Q: The target is a GntR family transcriptional regulator from Bacillota.

Target sequence: MLNRNDSVPLYVQLQNMIRDNILSGRYKQGETIPSETQMMNMYDVTRTTIRKAISNLVNEGLLMQIHGKGTLVCLREMKQNIWNFSGFTDSIRKKNETPVSHVLEKQIVVENKTRFLKLVRLRGMKRETNTLWLTIDTSYIPLSLFPGIDRYDFAEQSLYNVMNRQYNKIPQKATLGIYPIIGDSRTKQLFGYEADIPLIMAKGEVFDEKGVETEKVEVIYGPNVEFKVATYV

Starting minibinder: MAVNLKVAAYQVARHLVDDGDPIEDVSVRHHPDGSVSVTIRARDVDDPDNVYDVTAHVRYNDEPGGPLADAEQERKRLPQ

Here is the predicted structure of the unmutated complex.
């Protein structure tokens, strides 16, 4: 029930009501929610109020607007991929986040008589109150193209910045397959979750402008579990 | 199995964006065949007169490995 005498704005109240309907299952995954016009009549609010609430829920990953079909609930994708959209939504709007990396593994390996730097990084965004771990990146970097690149500290320096500035090689193209995987004890420990949930992996190659393969990459995307208790009120 | 193509496209495009480069724009295009493209515009902090666009296109395919993503970076010199 909306309370027009509440200090909480109407669009926030509506946003919370729709979110509660999604999370409780009253609006089911894959269903459309009522149209903007229907909601204007149901709640006696302006179209601007409805659009703001819906826009915020789309940015949260709870809804998806589809032309000609309305606004769909994407709860299953939200649960599987409750991600901080800071790279998508938050980076457009937030300025106090800093990229952070931990180097988990750094070693020279040989495959098919070719020497690579194997670099495994846990990557995320540092915020005022927490660090949000987003991905585990495994990179295989050919030492023939990047001699001496293993001397850099990739907790402090961006891999692609070093490739560009020190080697004049810009990662221009990538071809990656997208795979569902089952998280294991390592992903649970690093991303800080306990449930047996599916994760997404992207695996493939990165090329420079001349089509030369500069990196083989495997990226595991974390569940991006951020509790938004303050945003539900 | 239920991969959100928009999110996957964004994450693949973001992979080619340098961590230290600010993202200045994100656009999404839904194609009639159900595939999705995301374009990220980022600014090179070490050469601020230059921006680059990374476009990732993600589609379902019948091949083993699930959805396929292709991404490309394009550098541009733009007025500030």
């Amino acid at each position: 029930m909306l309370n027009r005498n509440d200090s909480v704005p109407l669009y926030v109240q509506l946003q919370n009501m729709i979110r509660d309907n999604i999370l409780s299952g009253r609006y089911k995954q894959g269903e459309t929610i009522p149209s903007e016009t229907q909601m204007m009549n149901m709640y006696d609010v302006t179209r601007t109020t409805i659009r703001k609430a819906i826009s915020n829920l789309v940015n949260e990953g709870l809804l998806m607007q589809i032309h000609g079909k309305g606004t769909l609930v994407c709860l299953r994708e939200m649960k599987q991929n409750i991600w901080n959209f800071s790279g998508f939504t938050d980076s457009i709007r937030k300025k106090n986040e800093t990229p952070v990396s931990h180097v988990l593994e750094k070693q020279i390996v040989v495959e098919n008589k070719t020497r690579f730097l194997k670099l495994v990084r846990l990557r995320g965004m540092k915020r005022e109150t927490n660090t949000l771990w987003l991905t585990i990146d495994t990179s295989y970097i050919p030492l023939s193209l990047f001699p001496g690149i293993d001397r850099y500290d990739f907790a402090e320096q961006s891999l692609y910045n070093v490739m560009n500035r020190q080697y004049n090689k810009i990662p221009q193209k990538a071809t990656l397959g997208i795979y569902p995987i089952i998280g294991d004890s390592r992903t649970k420990q690093l991303f800080g979750y306990e449930a047996d949930i599916p994760l997404i992996m992207a695996k493939g190659e990165v090329f420079d402008e001349k089509g030369v393969e500069t990196e083989k990459v495997e990226v595991i995307y974390g569940p991006n579990v951020e509790f938004k208790v303050a945003t539900y009120v | 199995m239920a991969v959100n193509l928009k999110v996957a496209a964004y994450q693949v495009a973001r992979h080619l964006v340098d961590d230290g480069d600010p993202i200045e724009d994100v656009s999404v295009r839904h194609h009639p065949d159900g595939s999705v493209s995301v374009t990220i515009r980022a600014r090179d902090v070490d050469d601020p007169d230059n921006v680059y666009d990374v476009t990732a296109h993600v589609r379902y395919n019948d091949e083993p490995g699930g959805p396929l993503a292709d991404a490309e970076q394009e550098r541009k010199r733009l007025p500030q």

A: All effects on binding described here, like the structures behind them, are computed predictions, not laboratory measurements.

Q: How does a candidate with the binder replacements Q11Y, D46E and G65Y fare?

A: It comes out behind the starting design in the prediction. In that parent, Q11 rests against target Y221, D46 hydrogen-bonds to target N161, and G65 grazes the surface. The candidate has no reliable pose, so its contacts cannot show which replacement hurts.

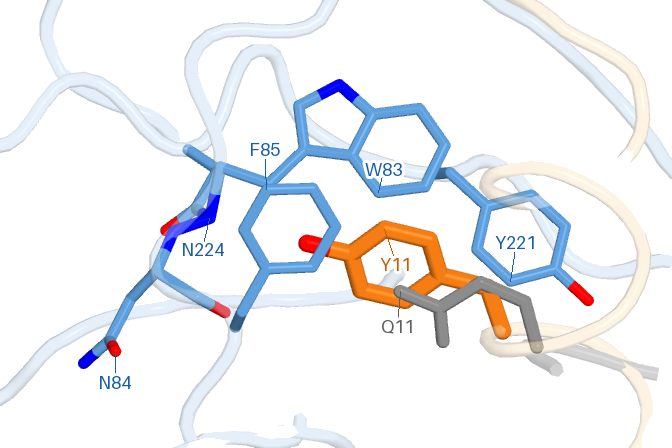
Q11Y is overlaid on the parent's pose, with the old side chain gray, the new one orange, and target residues including F85 and Y221 blue. These views use one predicted model apiece and draw its polar contacts as dashes; the text goes by what most predictions agree on, which may be fewer bonds.

Q: What about A2W, V3S and I23L?

A: Predicted binding is worse. Of the original residues, only V3 reaches the target, brushing its I178 and I200. The candidate cannot be placed with confidence, and such sparse contacts do not explain why.

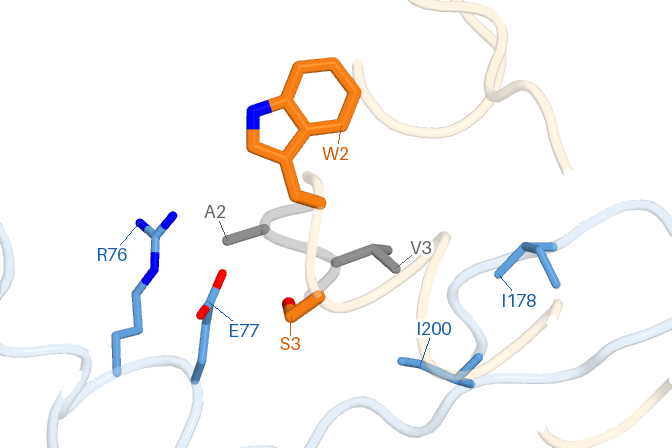
A2W and V3S are overlaid on the parent's pose near target R76, E77, I178 and I200.

Q: And V26P with D47K?

A: This pair is predicted to bind worse, with no dependable pose. The parent's V26 sits in a strand against target I92, while D47 lies near target R165. Proline may disrupt the strand, and lysine may repel the arginine, but neither is tested alone.

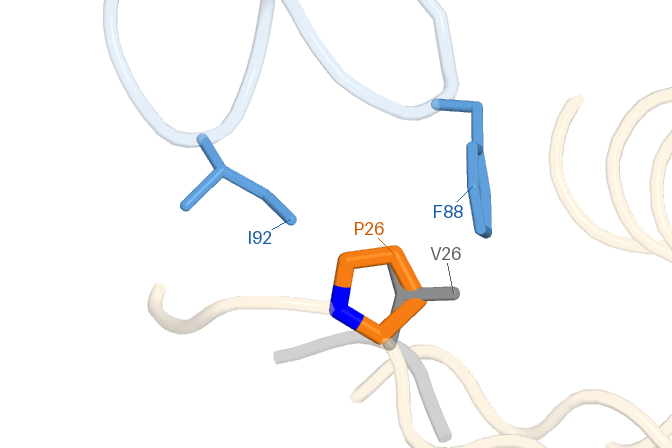
V26P appears on the parent's pose with target F88 and I92.

Q: What do N4R and E74Q do?

A: They put the candidate behind in the prediction. In the parent, loop residue N4 has no consistent partner and strand residue E74 only skims target Q172. The new pose is uncertain, and the contacts offer no clear reason.

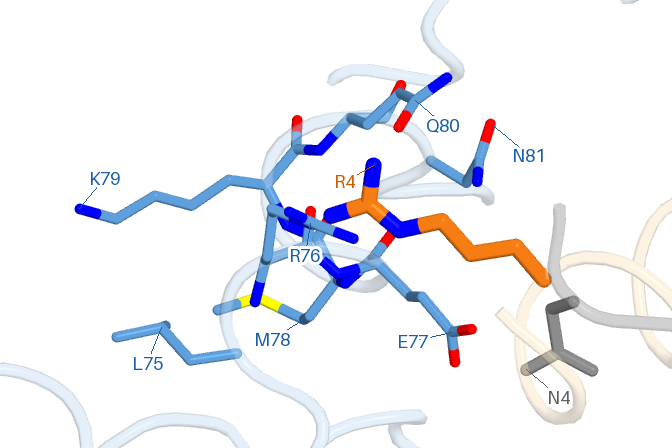
N4R is drawn on the parent's pose beside target residues L75 through N81.

Q: How about V7P and D70K?

A: The candidate is predicted to bind worse. The parent's V7 leans on target F85 from the helix, and D70 hydrogen-bonds to target T175. No trustworthy pose emerges. Proline could distort the helix, though lysine might also forfeit that hydrogen bond.

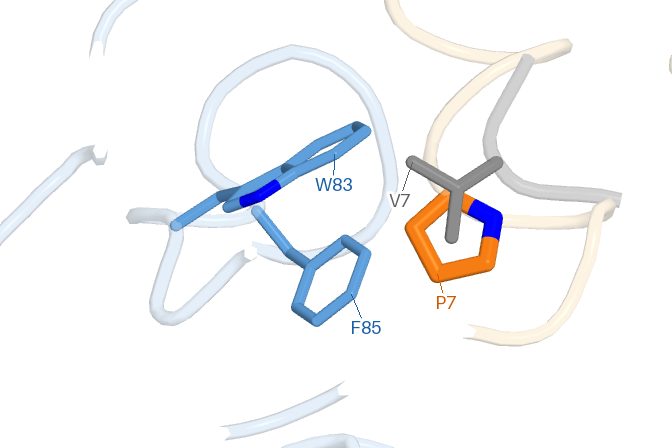
V7P is superimposed on the parent's pose with target W83 and F85.

Q: What happens with Q11H and G66F?

A: This candidate comes out ahead in the prediction and becomes the parent. The binder settles differently: where Q11 met target Y221, H11 also reaches target V225 and F227. Loop residue G66 hardly met the target, whereas F66 lies against its Y179 and P180. Both rings plausibly cover more nonpolar surface, but their contributions cannot be separated.

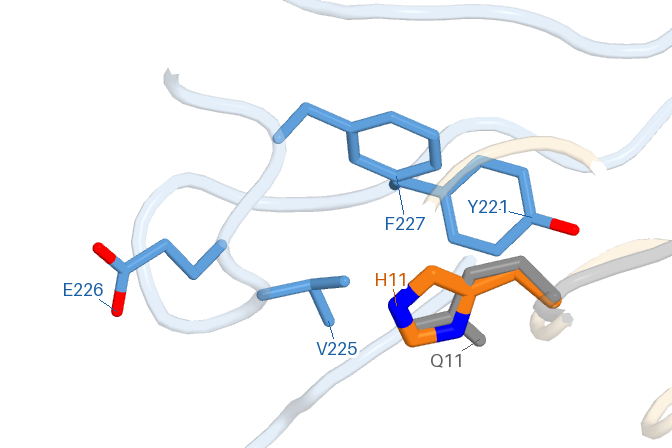
Q11H is shown in the new pose with target Y221, V225, E226 and F227.

Q: From there, what about A8I, H11I and F66G?

A: Binding is predicted to be worse, and the placement becomes unreliable. The candidate gives up both rings that the parent sets against the target. Isoleucine may also crowd position 8, where alanine sits close to target I178 and F227.

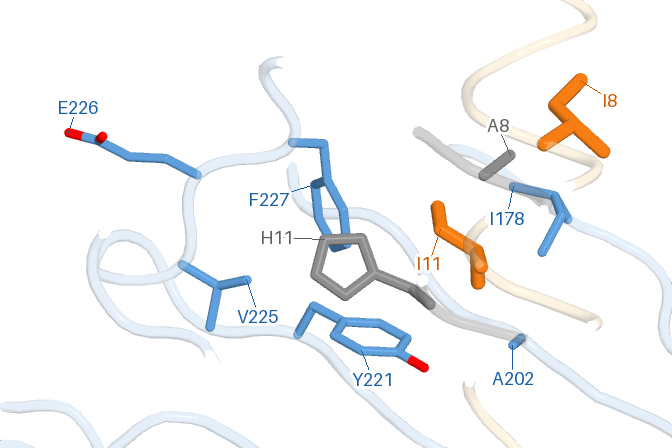
H11I and A8I are shown with target residues including I178, Y221, V225 and F227.

Q: And A2F, V58Y and E72D?

A: The prediction puts them behind the parent. F2 just reaches target F227, and Y58 meets target I178 more fully than valine does, but the shorter D72 loses glutamate's packing on target K173. As the binder moves, L16 gains target Y160, while V26 leaves target F85 and P67 leaves target I178. Those losses may outweigh the gains.

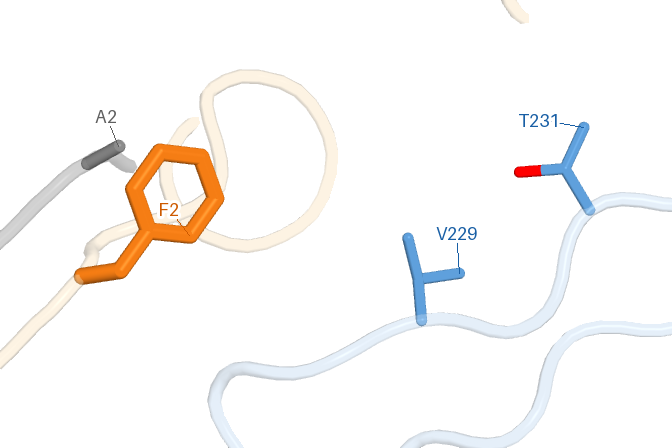
A2F appears with target V229 and T231.

Q: What comes of A2R with Q73I?

A: This candidate is predicted to bind far better and is the new parent. Q73 paired its backbone with target Q172 and hydrogen-bonded to target P171. I73 instead pairs with target A174 and nestles against target A174 and L176, so the strand pairing slides by two residues. Binder L68 gains a backbone bond to target I178, although some contacts go, including that of D18 with target S158. R2, where alanine had no partner, only grazes target F227 and K228. A nonpolar, strand-favoring isoleucine seems the likelier cause, but it is not isolated.

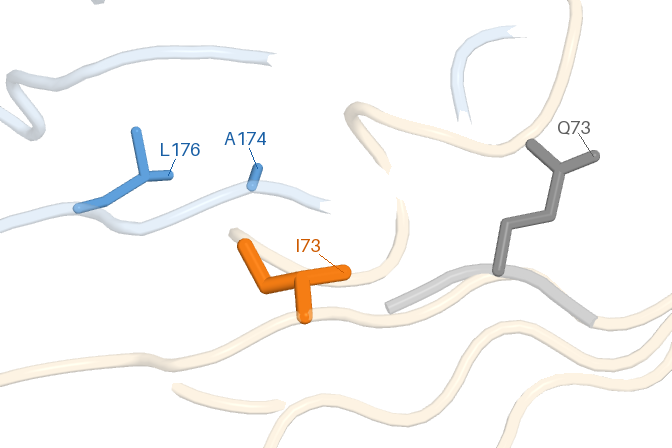
Q73I is shown in the new pose with target A174 and L176.

Q: What about A71M and I73M?

A: They come out far behind in the prediction. Both strand positions keep their backbone bonds, and M71 adds contact with target I178, but M73 loses isoleucine's contact with target L176. Long, flexible methionines may fit this strand pairing poorly despite being nonpolar.

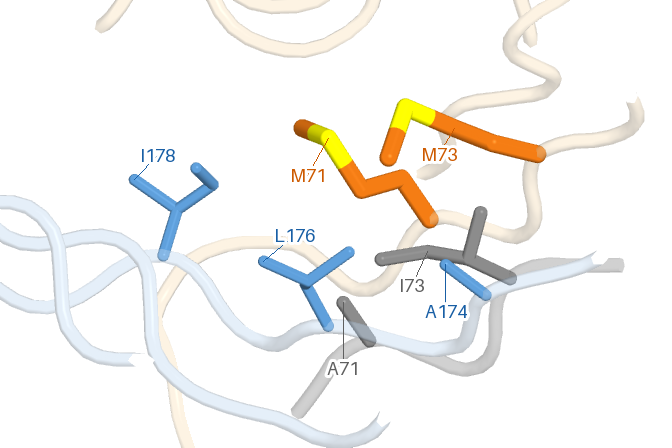
I73M and A71M are drawn with target A174, L176 and I178.

Q: How do H30R and L68V compare?

A: Predicted binding is about level, so the parent stays. Position 30 has no lasting target contact either way. Despite some repositioning, V68 keeps leucine's backbone bond to target I178 and its contact with target P180. Added contacts from binder M1 and F66 bring no evident advantage.

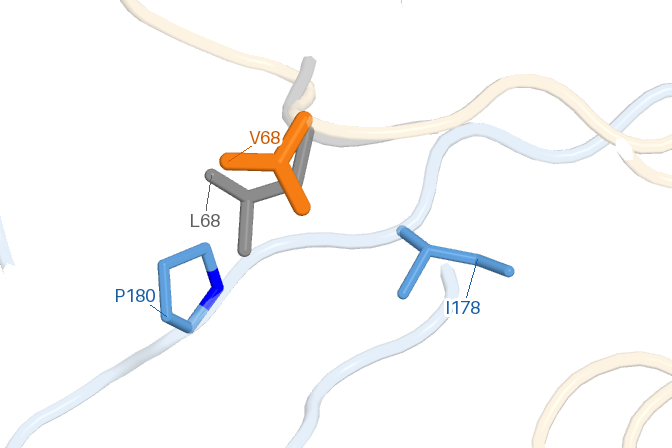
L68V appears in the new pose with target I178 and P180.

Q: And I73R with R75L?

A: The candidate is predicted to bind far worse and has no credible pose. Arginine at 73 would put a charge where isoleucine meets nonpolar target A174 and L176, a likely penalty. Replacing R75, which pairs with and rests on target Q172, could contribute too.

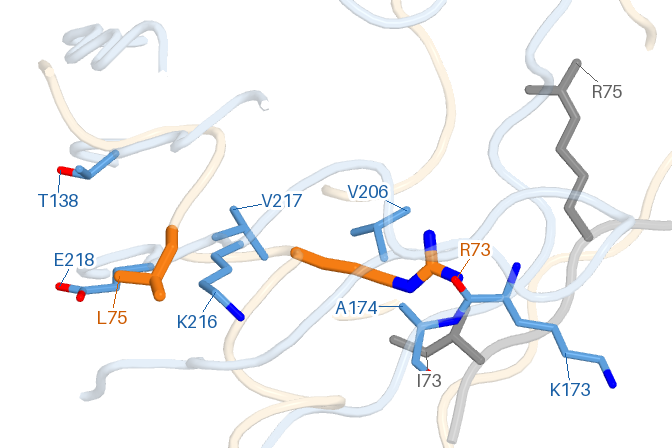
I73R and R75L are overlaid on the parent's pose near target K173, A174, V206 and V217.

Q: What about H15L, L16F and D25V?

A: These come out ahead in the prediction, and all three are carried forward. On the helix, L15 trades histidine's hydrogen bond to target Y160 for packing against target V219 and Y221. L16 touched target K173 and A174, while F16 fits among target Y160, P171, A174 and V206. Position 25 still only skims target K79. The pose adjusts, giving H11 hydrogen bonds to target Y221 and E226. Fuller coverage of a hydrophobic patch may explain the joint gain.

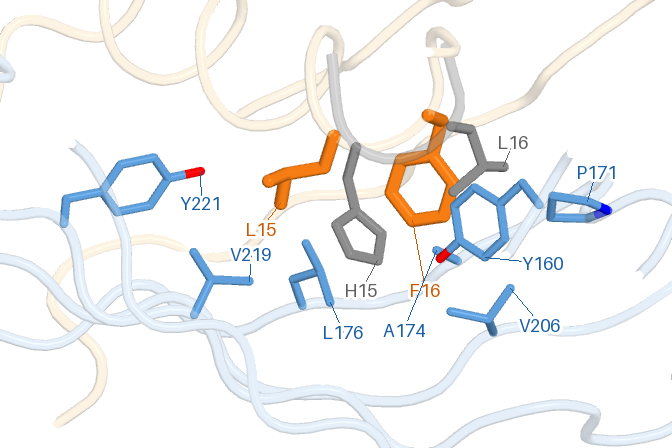
L16F and H15L are shown with target residues including Y160, P171, V206, V219 and Y221.

Q: What do R14H and P67L do?

A: They are predicted to worsen binding. R14 lies against target F88, which the shorter histidine no longer holds. P67 contacts target G177, I178 and Y179, whereas L67 keeps only I178, taking over binder L68's backbone bond. The binder shifts, gaining contacts with target F85 but loosening V12 from target L176 and F16 from target P171, apparently a poor exchange.

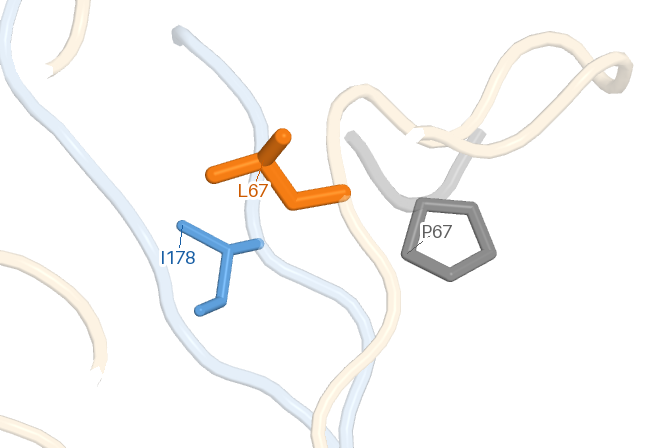
P67L is shown in the new pose beside target I178.

Q: And V3A, Y10A and E74V?

A: This candidate falls behind in the prediction. A3 loses valine's contact with target F227. Y10 spans target I82, W83 and S86, while alanine scarcely reaches I82. V74 only brushes target K173, where glutamate packed. Each smaller side chain covers less of the target, so the cost may be shared.

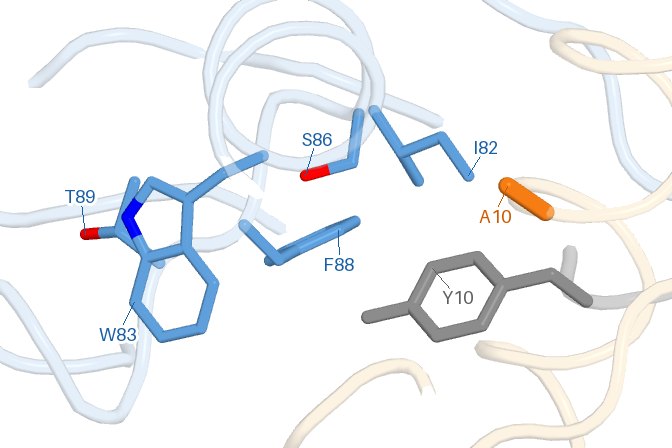
Y10A is drawn with target residues including I82, W83 and S86.

Q: Which design ranks best overall?

A: The one carrying A2R, Q11H, H15L, L16F, D25V, G66F and Q73I. It is predicted to bind far better than the start, with a confidently modelled interface.

Its sequence: MRVNLKVAAYHVARLFVDDGDPIEVVSVRHHPDGSVSVTIRARDVDDPDNVYDVTAHVRYNDEPGFPLADAEIERKRLPQ

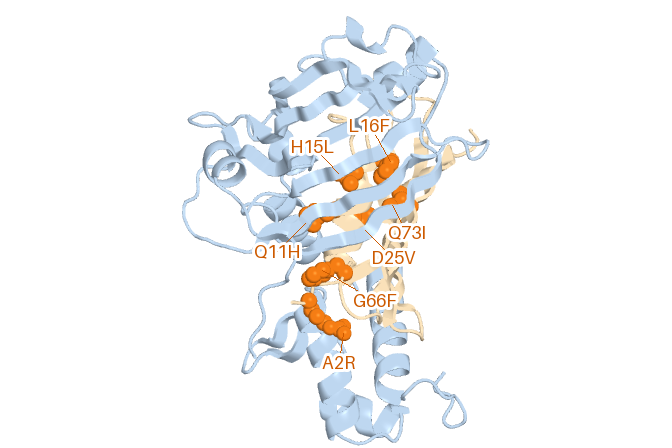
The whole complex shows the target in pale blue and the binder in pale orange, with side chains that differ from the start as orange spheres.

Q: What does this target want from a binder?

A: The predictions favor a strand whose residues 68, 69, 71, 73 and 75 pair with the target's backbone between Q172 and I178. Branched, nonpolar isoleucine suits position 73, alongside a small alanine at 71, and either leucine or valine serves at 68. Just before that strand, binder F66 and P67 cover the area around target Y179.

On the helix, they favor tyrosine at 10, histidine at 11, a long arginine at 14, and hydrophobic leucine and phenylalanine at 15 and 16. Binder D19, E24 and D46 add salt bridges to target R123, K79 and R165, respectively.

Because the replacements come in groups, single-position preferences remain inferences. With that caution, the predictions argue against proline within the helix or strands, arginine or methionine at 73, and trimming the rings that cover the target's nonpolar surface.